# Side-chain replacements in a minibinder against a bacterial PAS domain-containing protein

The target is a bacterial PAS domain-containing protein.

Target sequence: MNTDISDFFVSYAETEDFPLVMCDLDYRIIYLNPAAVSAYDSYGGNDLVGRSLSVFMDEEAKSKVDMVIEWFKEDREHNCLLAVQDNRSDKDIYMCALRNGNGELIGFCSRHRSRIKDTAEPYTTID

Starting binder: MLNILKKTKRYIYNRGRQKYVAFYALTYIAEYREKHGEPLTEKQYDEVFEEAKKRYEKFWKENFE

Here is the predicted structure of the unmutated complex.
């Protein structure tokens, strides 16, 4: 049994160019994709798995995350919101809900989005 | 050439460990919550991740060394 749908989802996360960090509801870092390992190398990189996200947050940051998690809990249609706009790097950070097959909240993740347009023509990387 | 091969093997090792540890830990955490109705303590979390890493290390040695 070499391939199933979970391989597709894992590969999607692994190949994503932007950092992806997934946490459970106890603030434990469960997964970082390669981009996140690189972006957070100074904080431990690969060794961040299992660490509590709360040790990296001040009281204000933790309060904001707590509020977002409560917002996710209020309605299963509450699944993603813009959390940080970094105008210096032209990157946005979204917080998104992670839910099981019954729609129950089981964790959350952060996703990055660049506002910088790609100026390369399509398919030139293949050459 | 040897440096490229070592970096590739280390990269594969690290990505494999990350995925293995994530699946092991999520399974354990979910089953613990269902069984006990409470989250793991901080110490228990550390132990789960250490056990996951040990299991991956054994798998890696048996299959790739």
């Amino acid at each position: 049994m070499n391939t199933d749908i979970s391989d597709f989802f894992v590969s999607y996360a692994e190949t994503e160019d932007f950092p992806l960090v997934m946490c459970d509801l106890d603030y434990r870092i469960i997964y970082l994709n390669p981009a996140a390992v690189s972006a957070y190398d100074s904080y431990g990189g690969n060794d961040l798995v299992g660490r509590s996200l709360s040790v990296f947050m001040d009281e204000e940051a933790k309060s904001k995350v707590d509020m977002v998690i409560e917002w996710f809990k209020e309605d299963r249609e509450h699944n993603c919101l813009l959390a940080v706009q970094d105008n210096r790097s032209d990157k946005d950070i979204y917080m998104c809900a992670l839910r099981n097959g019954n729609g129950e909240l089981i964790g959350f993740c952060s996703r990055h989005r660049s506002r910088i347009k790609d100026t390369a023509e399509p398919y030139t990387t293949i050459d | 050439m040897l440096n490229i091969l070592k970096k590739t093997k280390r990269y594969i090792y690290n990505r494999g460990r990350q995925k293995y540890v994530a699946f092991y830990a999520l399974t354990y955490i979910a089953e613990y919550r269902e069984k006990h109705g409470e989250p793991l303590t901080e110490k228990q979390y550390d132990e789960v991740f250490e056990e996951a890493k040990k299991r991956y290390e054994k798998f890696w040695k048996e299959n790739f060394e």

Every structure and outcome below is a computed prediction, with no experiment behind it.

## Step 1: Tyr11Ile and Glu42Lys

Tyr11Ile with Glu42Lys is predicted to be very harmful. Originally, binder Tyr11 grazes target Pro34, and the Glu42 backbone hydrogen-bonds to target Arg28. The variant cannot be placed reliably. A lysine near that arginine may be repelled, but either replacement could be responsible, and both are dropped.

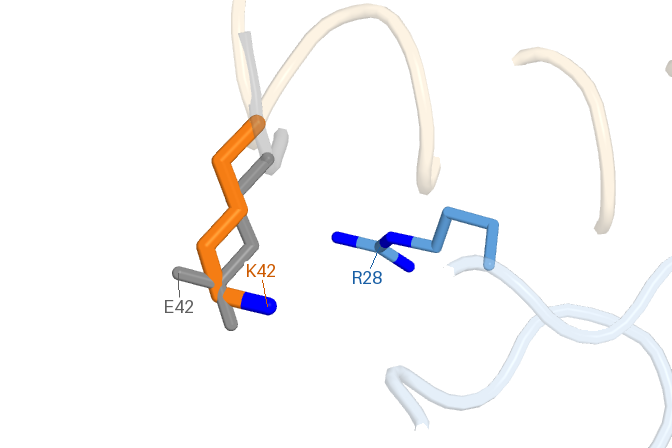
Glu42Lys near target Arg28, with the variant overlaid on the earlier pose (old side chain gray, new one orange, target residues blue). Throughout, dashed lines are the polar contacts of just the one model drawn; the text follows the consensus of the predictions, so the two can differ.

## Step 2: Asn14Tyr and Glu34Lys

With Asn14Tyr and Glu34Lys, predicted binding is improved, making this the current lead. In the binder's first helix, Tyr14 rests against target Asn46 as the asparagine did, perhaps offering more surface. Position 34 has no lasting target contact before or after, and binder Ala22 loosens against target Ile30. The contacts do not reveal which replacement helps.

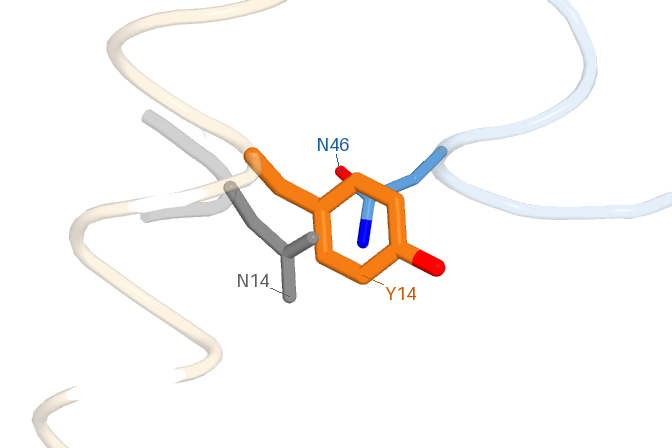
Asn14Tyr beside target Asn46.

## Step 3: Arg17Gln and Phe49Met

Combining Arg17Gln and Phe49Met ranks far lower than the current lead. Binder Arg17 forms a salt bridge with target Asp47, while Phe49, in the second helix, lies against target Val49 and Gly50. The variant has no dependable pose; losing either the charge or the ring could be why.

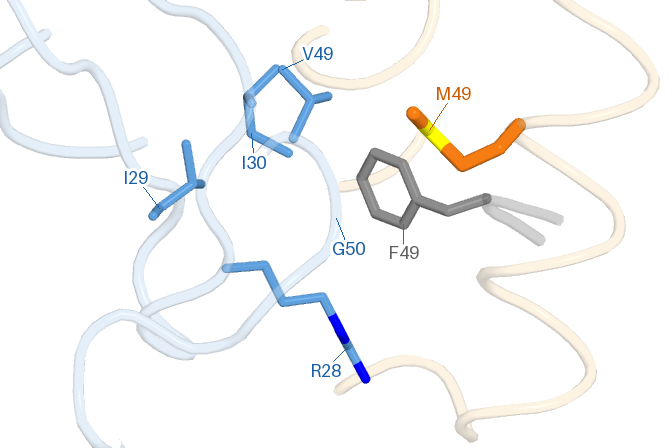
Phe49Met with target Arg28, Val49 and Gly50.

## Step 4: Tyr14Glu and Tyr45Trp

The Tyr14Glu and Tyr45Trp variant is predicted to bind much more weakly. In the current lead, Tyr14 touches target Asn46, and Tyr45 hydrogen-bonds to target Asp24 and Asp26. The new contacts are uncertain, but glutamate may be unwelcome near target Asp47, and tryptophan lacks tyrosine's hydroxyl.

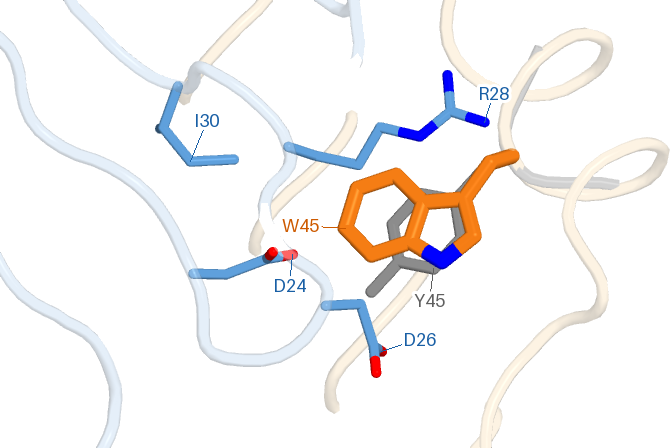
Tyr45Trp overlaid on the earlier pose, with target Asp24, Asp26 and Arg28.

## Step 5: Gln18His and Phe49Thr

Predicted binding is sharply reduced by Gln18His with Phe49Thr. Binder Gln18 hydrogen-bonds to the backbone of target Leu32, and both original residues touch target Val49. No convincing arrangement emerges afterward. Histidine may miss the backbone bond, and threonine probably covers less surface than phenylalanine.

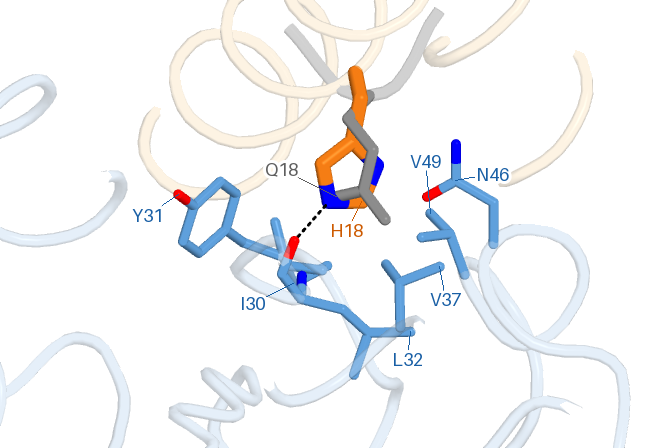
Gln18His with target Tyr31, Leu32 and Val49.

## Step 6: Pro39Asn and Asp46Glu

Together, Pro39Asn and Asp46Glu rank far lower. Binder Pro39, in a loop, only brushes target Asp26, whereas Asp46 forms a salt bridge with target Arg28. Although the charge is preserved, the variant's placement is unreliable. A longer acid or a floppier loop could each disturb the fit.

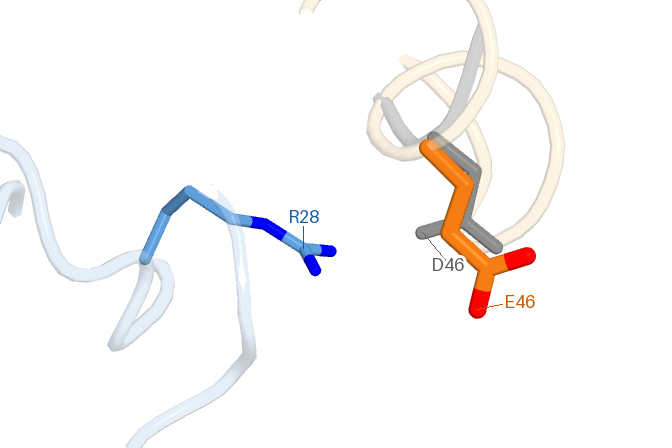
Asp46Glu beside target Arg28.

## Step 7: Ala22Ser

Ala22Ser is predicted to be helpful and joins the current lead. Alanine hardly reaches target Ile30, but serine sits against it and hydrogen-bonds to its backbone. A small hydroxyl plausibly satisfies an exposed polar group on this strand, outweighing a lost hydrogen bond between binder Lys53 and the backbone of target Val49.

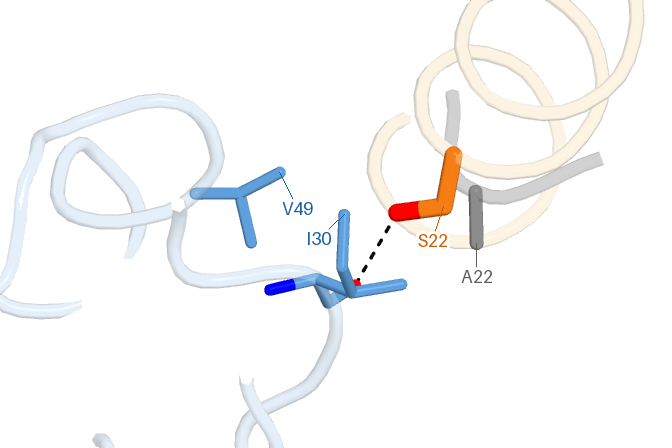
Ala22Ser with target Ile30 and Val49.

## Step 8: Arg15Lys

With Arg15Lys, the design is predicted to bind much worse. Arginine pairs with target Glu14, hydrogen-bonds to the Leu32 backbone and leans on Pro34. Lysine keeps only the salt bridge. Elsewhere, binder Tyr45 loses its bond to target Asp24, while binder Phe49 gains contact with target Arg28. Charge alone seems insufficient: arginine's branched tip can serve several partners at once.

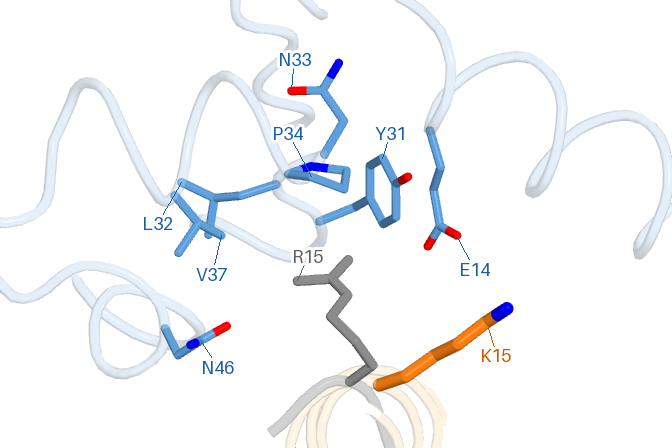
Arg15Lys with target Glu14, Leu32 and Pro34.

## Step 9: Lys53Arg

Lys53Arg leaves predicted binding essentially unchanged, and the current lead keeps its lysine. Either side chain merely skims target Val49, so arginine apparently finds nothing extra to hold at this edge of the interface.

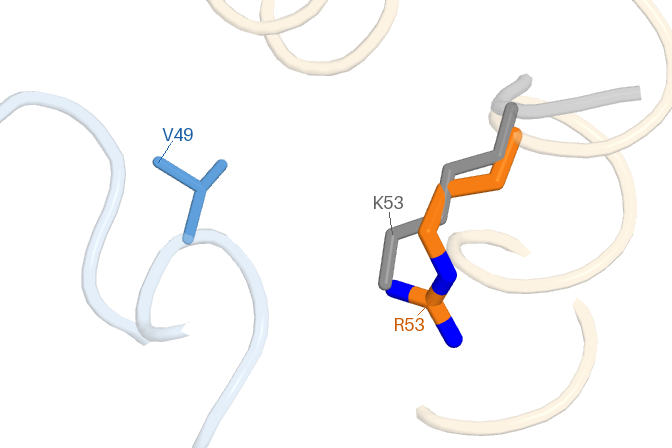
Lys53Arg beside target Val49.

## Step 10: Gln18Phe

Gln18Phe is predicted to be very harmful. Glutamine nestles against target Tyr31 and Val49 while bonding to the Leu32 backbone. With phenylalanine, no trustworthy pose is found. Its ring is bulkier and cannot make an amide's hydrogen bonds, which suggests this spot needs a slim, polar side chain.

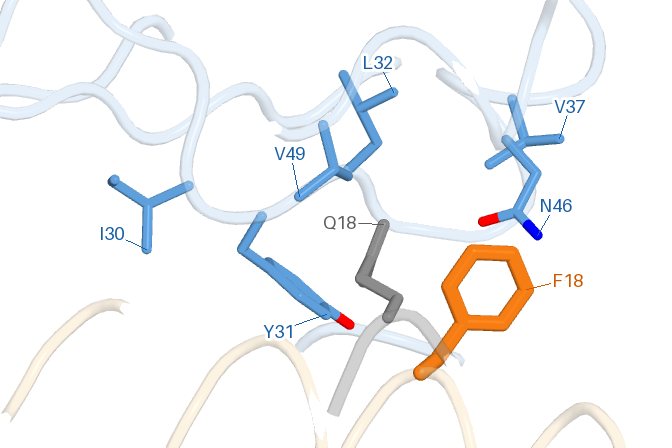
Gln18Phe with target Tyr31, Leu32 and Val49.

## Step 11: Tyr45Trp

On its own, Tyr45Trp ranks far lower. Tryptophan still lies against target Asp26 and Arg28 and also touches Asp24, but tyrosine's hydrogen bonds to both aspartates disappear. This acidic patch seems to need the hydroxyl as well as a ring, which may also account for step 4.

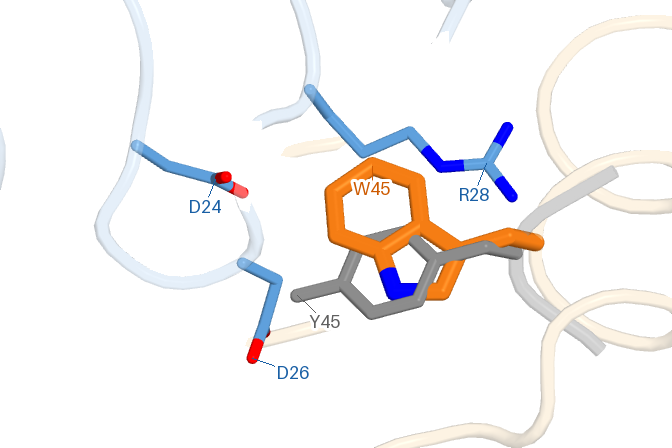
Tyr45Trp with target Asp24, Asp26 and Arg28.

## Step 12: Arg15Val and Arg17Ala

Arg15Val plus Arg17Ala greatly reduces predicted binding. The arginines form salt bridges with target Glu14 and Asp47, respectively, and without them the binder has no clear docking position. Short, neutral side chains presumably lack both the reach and the charge required.

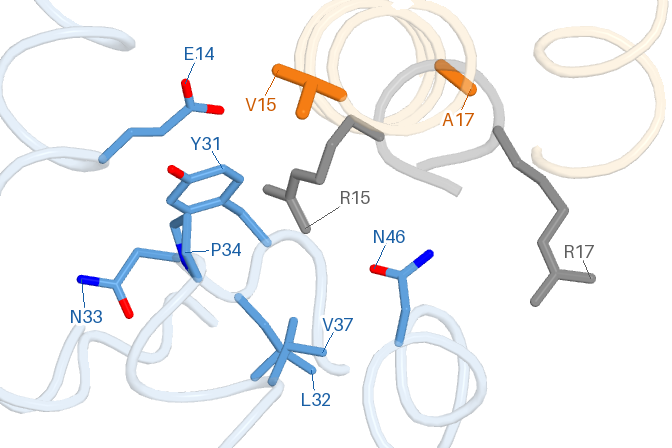
The Arg15Val and Arg17Ala variant, with target Glu14, Leu32 and Pro34.

## Step 13: Glu42Tyr

The Glu42Tyr variant is predicted to bind far more weakly. In the current lead, Glu42 holds target Arg28 through both a backbone hydrogen bond and a salt bridge. Tyrosine's contacts cannot be assigned, but removing a negative charge beside that arginine is a likely cost.

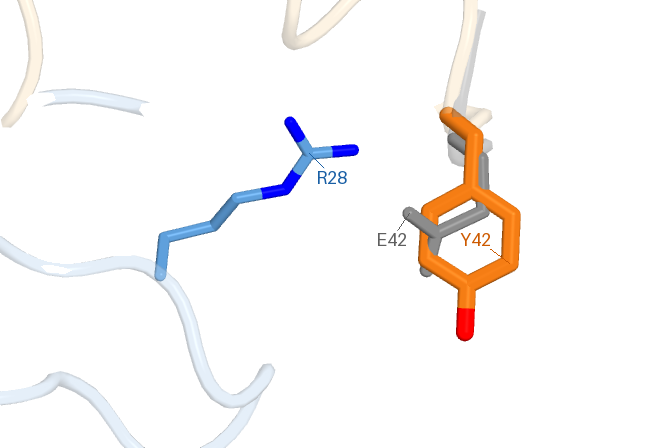
Glu42Tyr beside target Arg28.

## Step 14: Arg17Tyr and Leu26Met

Pairing Arg17Tyr with Leu26Met is predicted to be strongly harmful. Binder Arg17 pairs with target Asp47, and Leu26 makes hydrophobic contact with target Ile30. The variant's pose is unresolved. Losing the salt bridge is a plausible cause, though methionine may contribute.

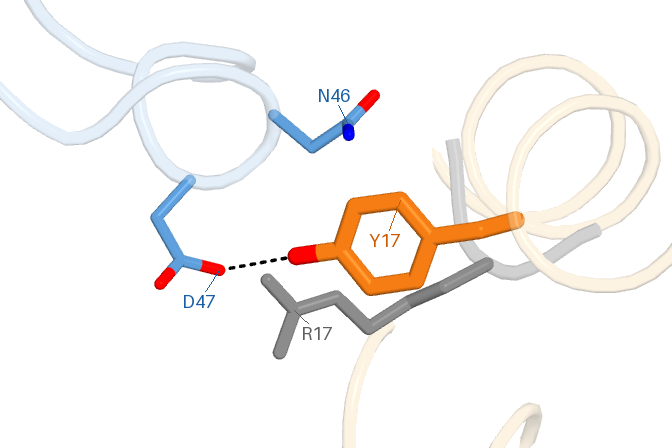
Arg17Tyr with target Asn46 and Asp47.

## Step 15: Arg15Met and Gln18Trp

The design carrying Arg15Met and Gln18Trp ranks much lower. Both original residues hydrogen-bond to the backbone of target Leu32, and Arg15 also pairs with target Glu14. No reliable complex is modelled, consistent with the setbacks from changing either position alone.

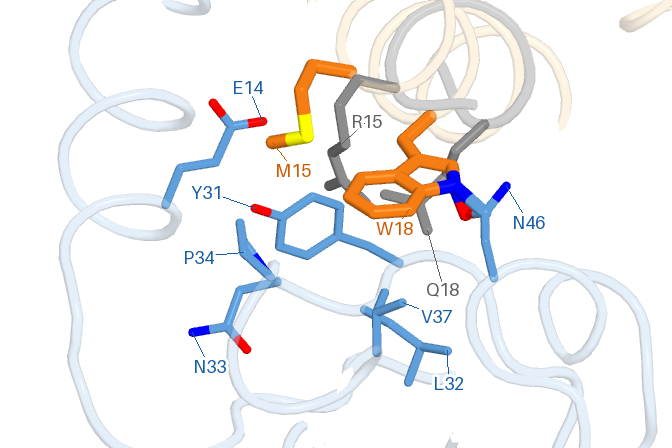
Arg15Met and Gln18Trp with target Glu14, Tyr31 and Leu32.

## Step 16: Phe23Gln and Ile29Asn

With Phe23Gln and Ile29Asn, the binder is predicted to bind more tightly, and both enter the current lead. Binder Ile29 only grazes target Asp24, whereas Asn29 hydrogen-bonds to target Asp26. Position 23 makes no persistent contact either way.

Binder Leu26 and Phe49 gain contacts with target Asp24 and Arg28, respectively, while binder Tyr45 gives up its bond to target Asp26. An amide probably suits this acidic patch better than a hydrocarbon, but neither replacement is tested alone.

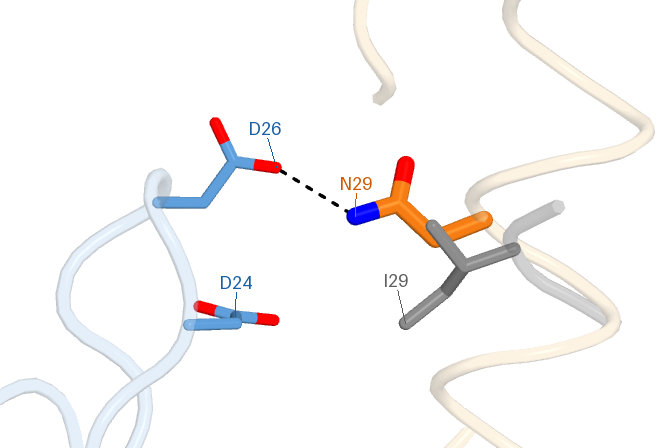
Ile29Asn with target Asp24 and Asp26.

## Step 17: Ser22Val and Asp46Lys

Predicted binding is greatly reduced with Ser22Val and Asp46Lys. Binder Ser22 bonds to the backbone of target Ile30, and Asp46 pairs with target Arg28. The new geometry is uncertain, but valine has no hydroxyl, and lysine could turn attraction into repulsion.

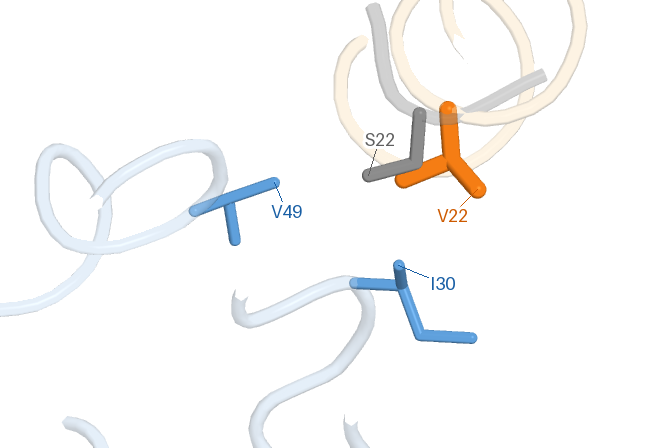
Ser22Val with target Ile30 and Val49.

## Step 18: Arg15Tyr and Gln18Lys

Arg15Tyr with Gln18Lys is predicted to bind far worse. Tyr15 trades arginine's contacts for a hydrogen bond to target Asp7 and packing against Val10 and Glu14. Lys18 retains glutamine's contacts with target Tyr31 and Leu32, loses Val49 and takes over the Glu14 salt bridge. Binder Lys19 also pairs with target Asp7. These new interactions apparently cannot make up for the original arrangement.

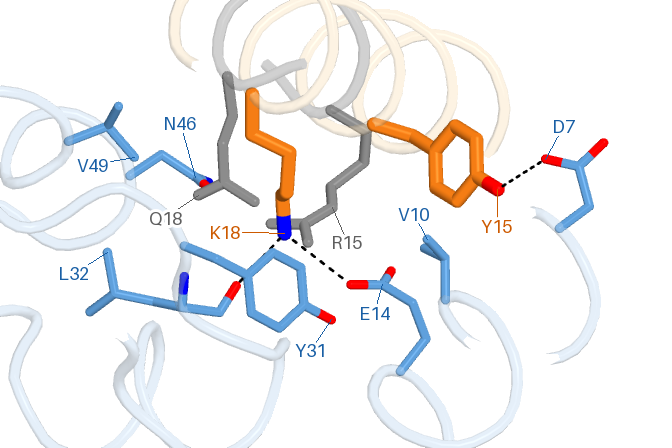
Arg15Tyr and Gln18Lys with target Asp7, Glu14, Tyr31 and Leu32.

## Step 19: Glu42Leu

Glu42Leu ranks far lower than the current lead. The backbone hydrogen bond to target Arg28 survives, and Glu42 no longer shows a salt bridge in the current lead, so the contacts leave the drop unexplained. Longer-range attraction to Arg28 would fit the poor outcomes with lysine, tyrosine and leucine alike.

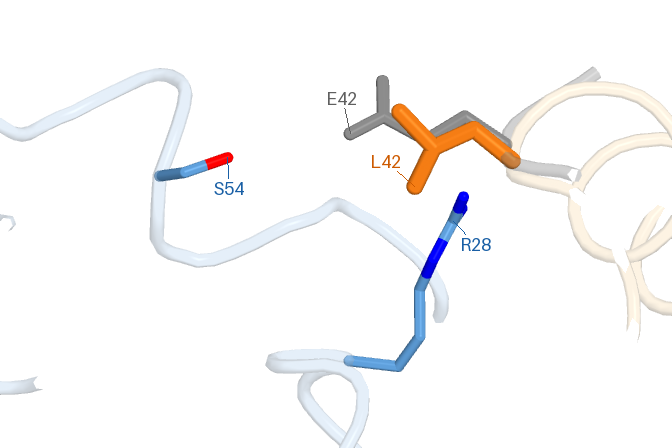
Glu42Leu with target Arg28 and Ser54.

## The resulting design

The best design comes from step 16 and ranks far higher than the start. It carries Asn14Tyr, Ala22Ser, Phe23Gln, Ile29Asn and Glu34Lys, and its interface is predicted with confidence.

Final binder: MLNILKKTKRYIYYRGRQKYVSQYALTYNAEYRKKHGEPLTEKQYDEVFEEAKKRYEKFWKENFE

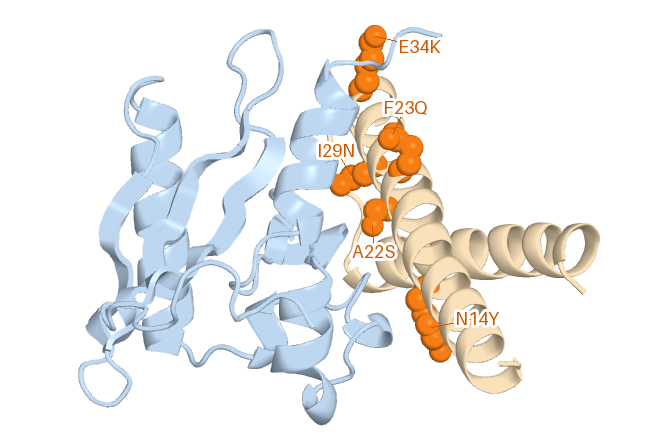
The final complex, with the target pale blue, the binder pale orange and side chains that differ from the start as orange spheres.

## What this target wants from a binder

On the binder's first helix, the predictions favor side chains that hydrogen-bond to the target's strand backbone: Arg15 and Gln18 to target Leu32, and a small Ser22 to target Ile30. Binder Arg15, Arg17 and Arg33 meet the target acids Glu14, Asp47 and Asp26, respectively. Binder Tyr14 and Leu26 add packing, and Asn29 adds a hydrogen bond. Of these binder positions, only 15, 18 and 22 are supported by single replacements.

On the second helix, the favored residues are Tyr45, with its hydroxyl on target Asp24, and the acids Glu42 and Asp46 near target Arg28. Binder Phe49 covers target Arg28 and Gly50, although the evidence for positions 46 and 49 comes only from paired changes.

The predictions argue against removing or reversing these charges, putting a ring at binder position 18, or trusting seemingly conservative swaps such as Arg15Lys and Tyr45Trp. They favor keeping that network intact and adding small polar side chains where the binder only just reaches the target.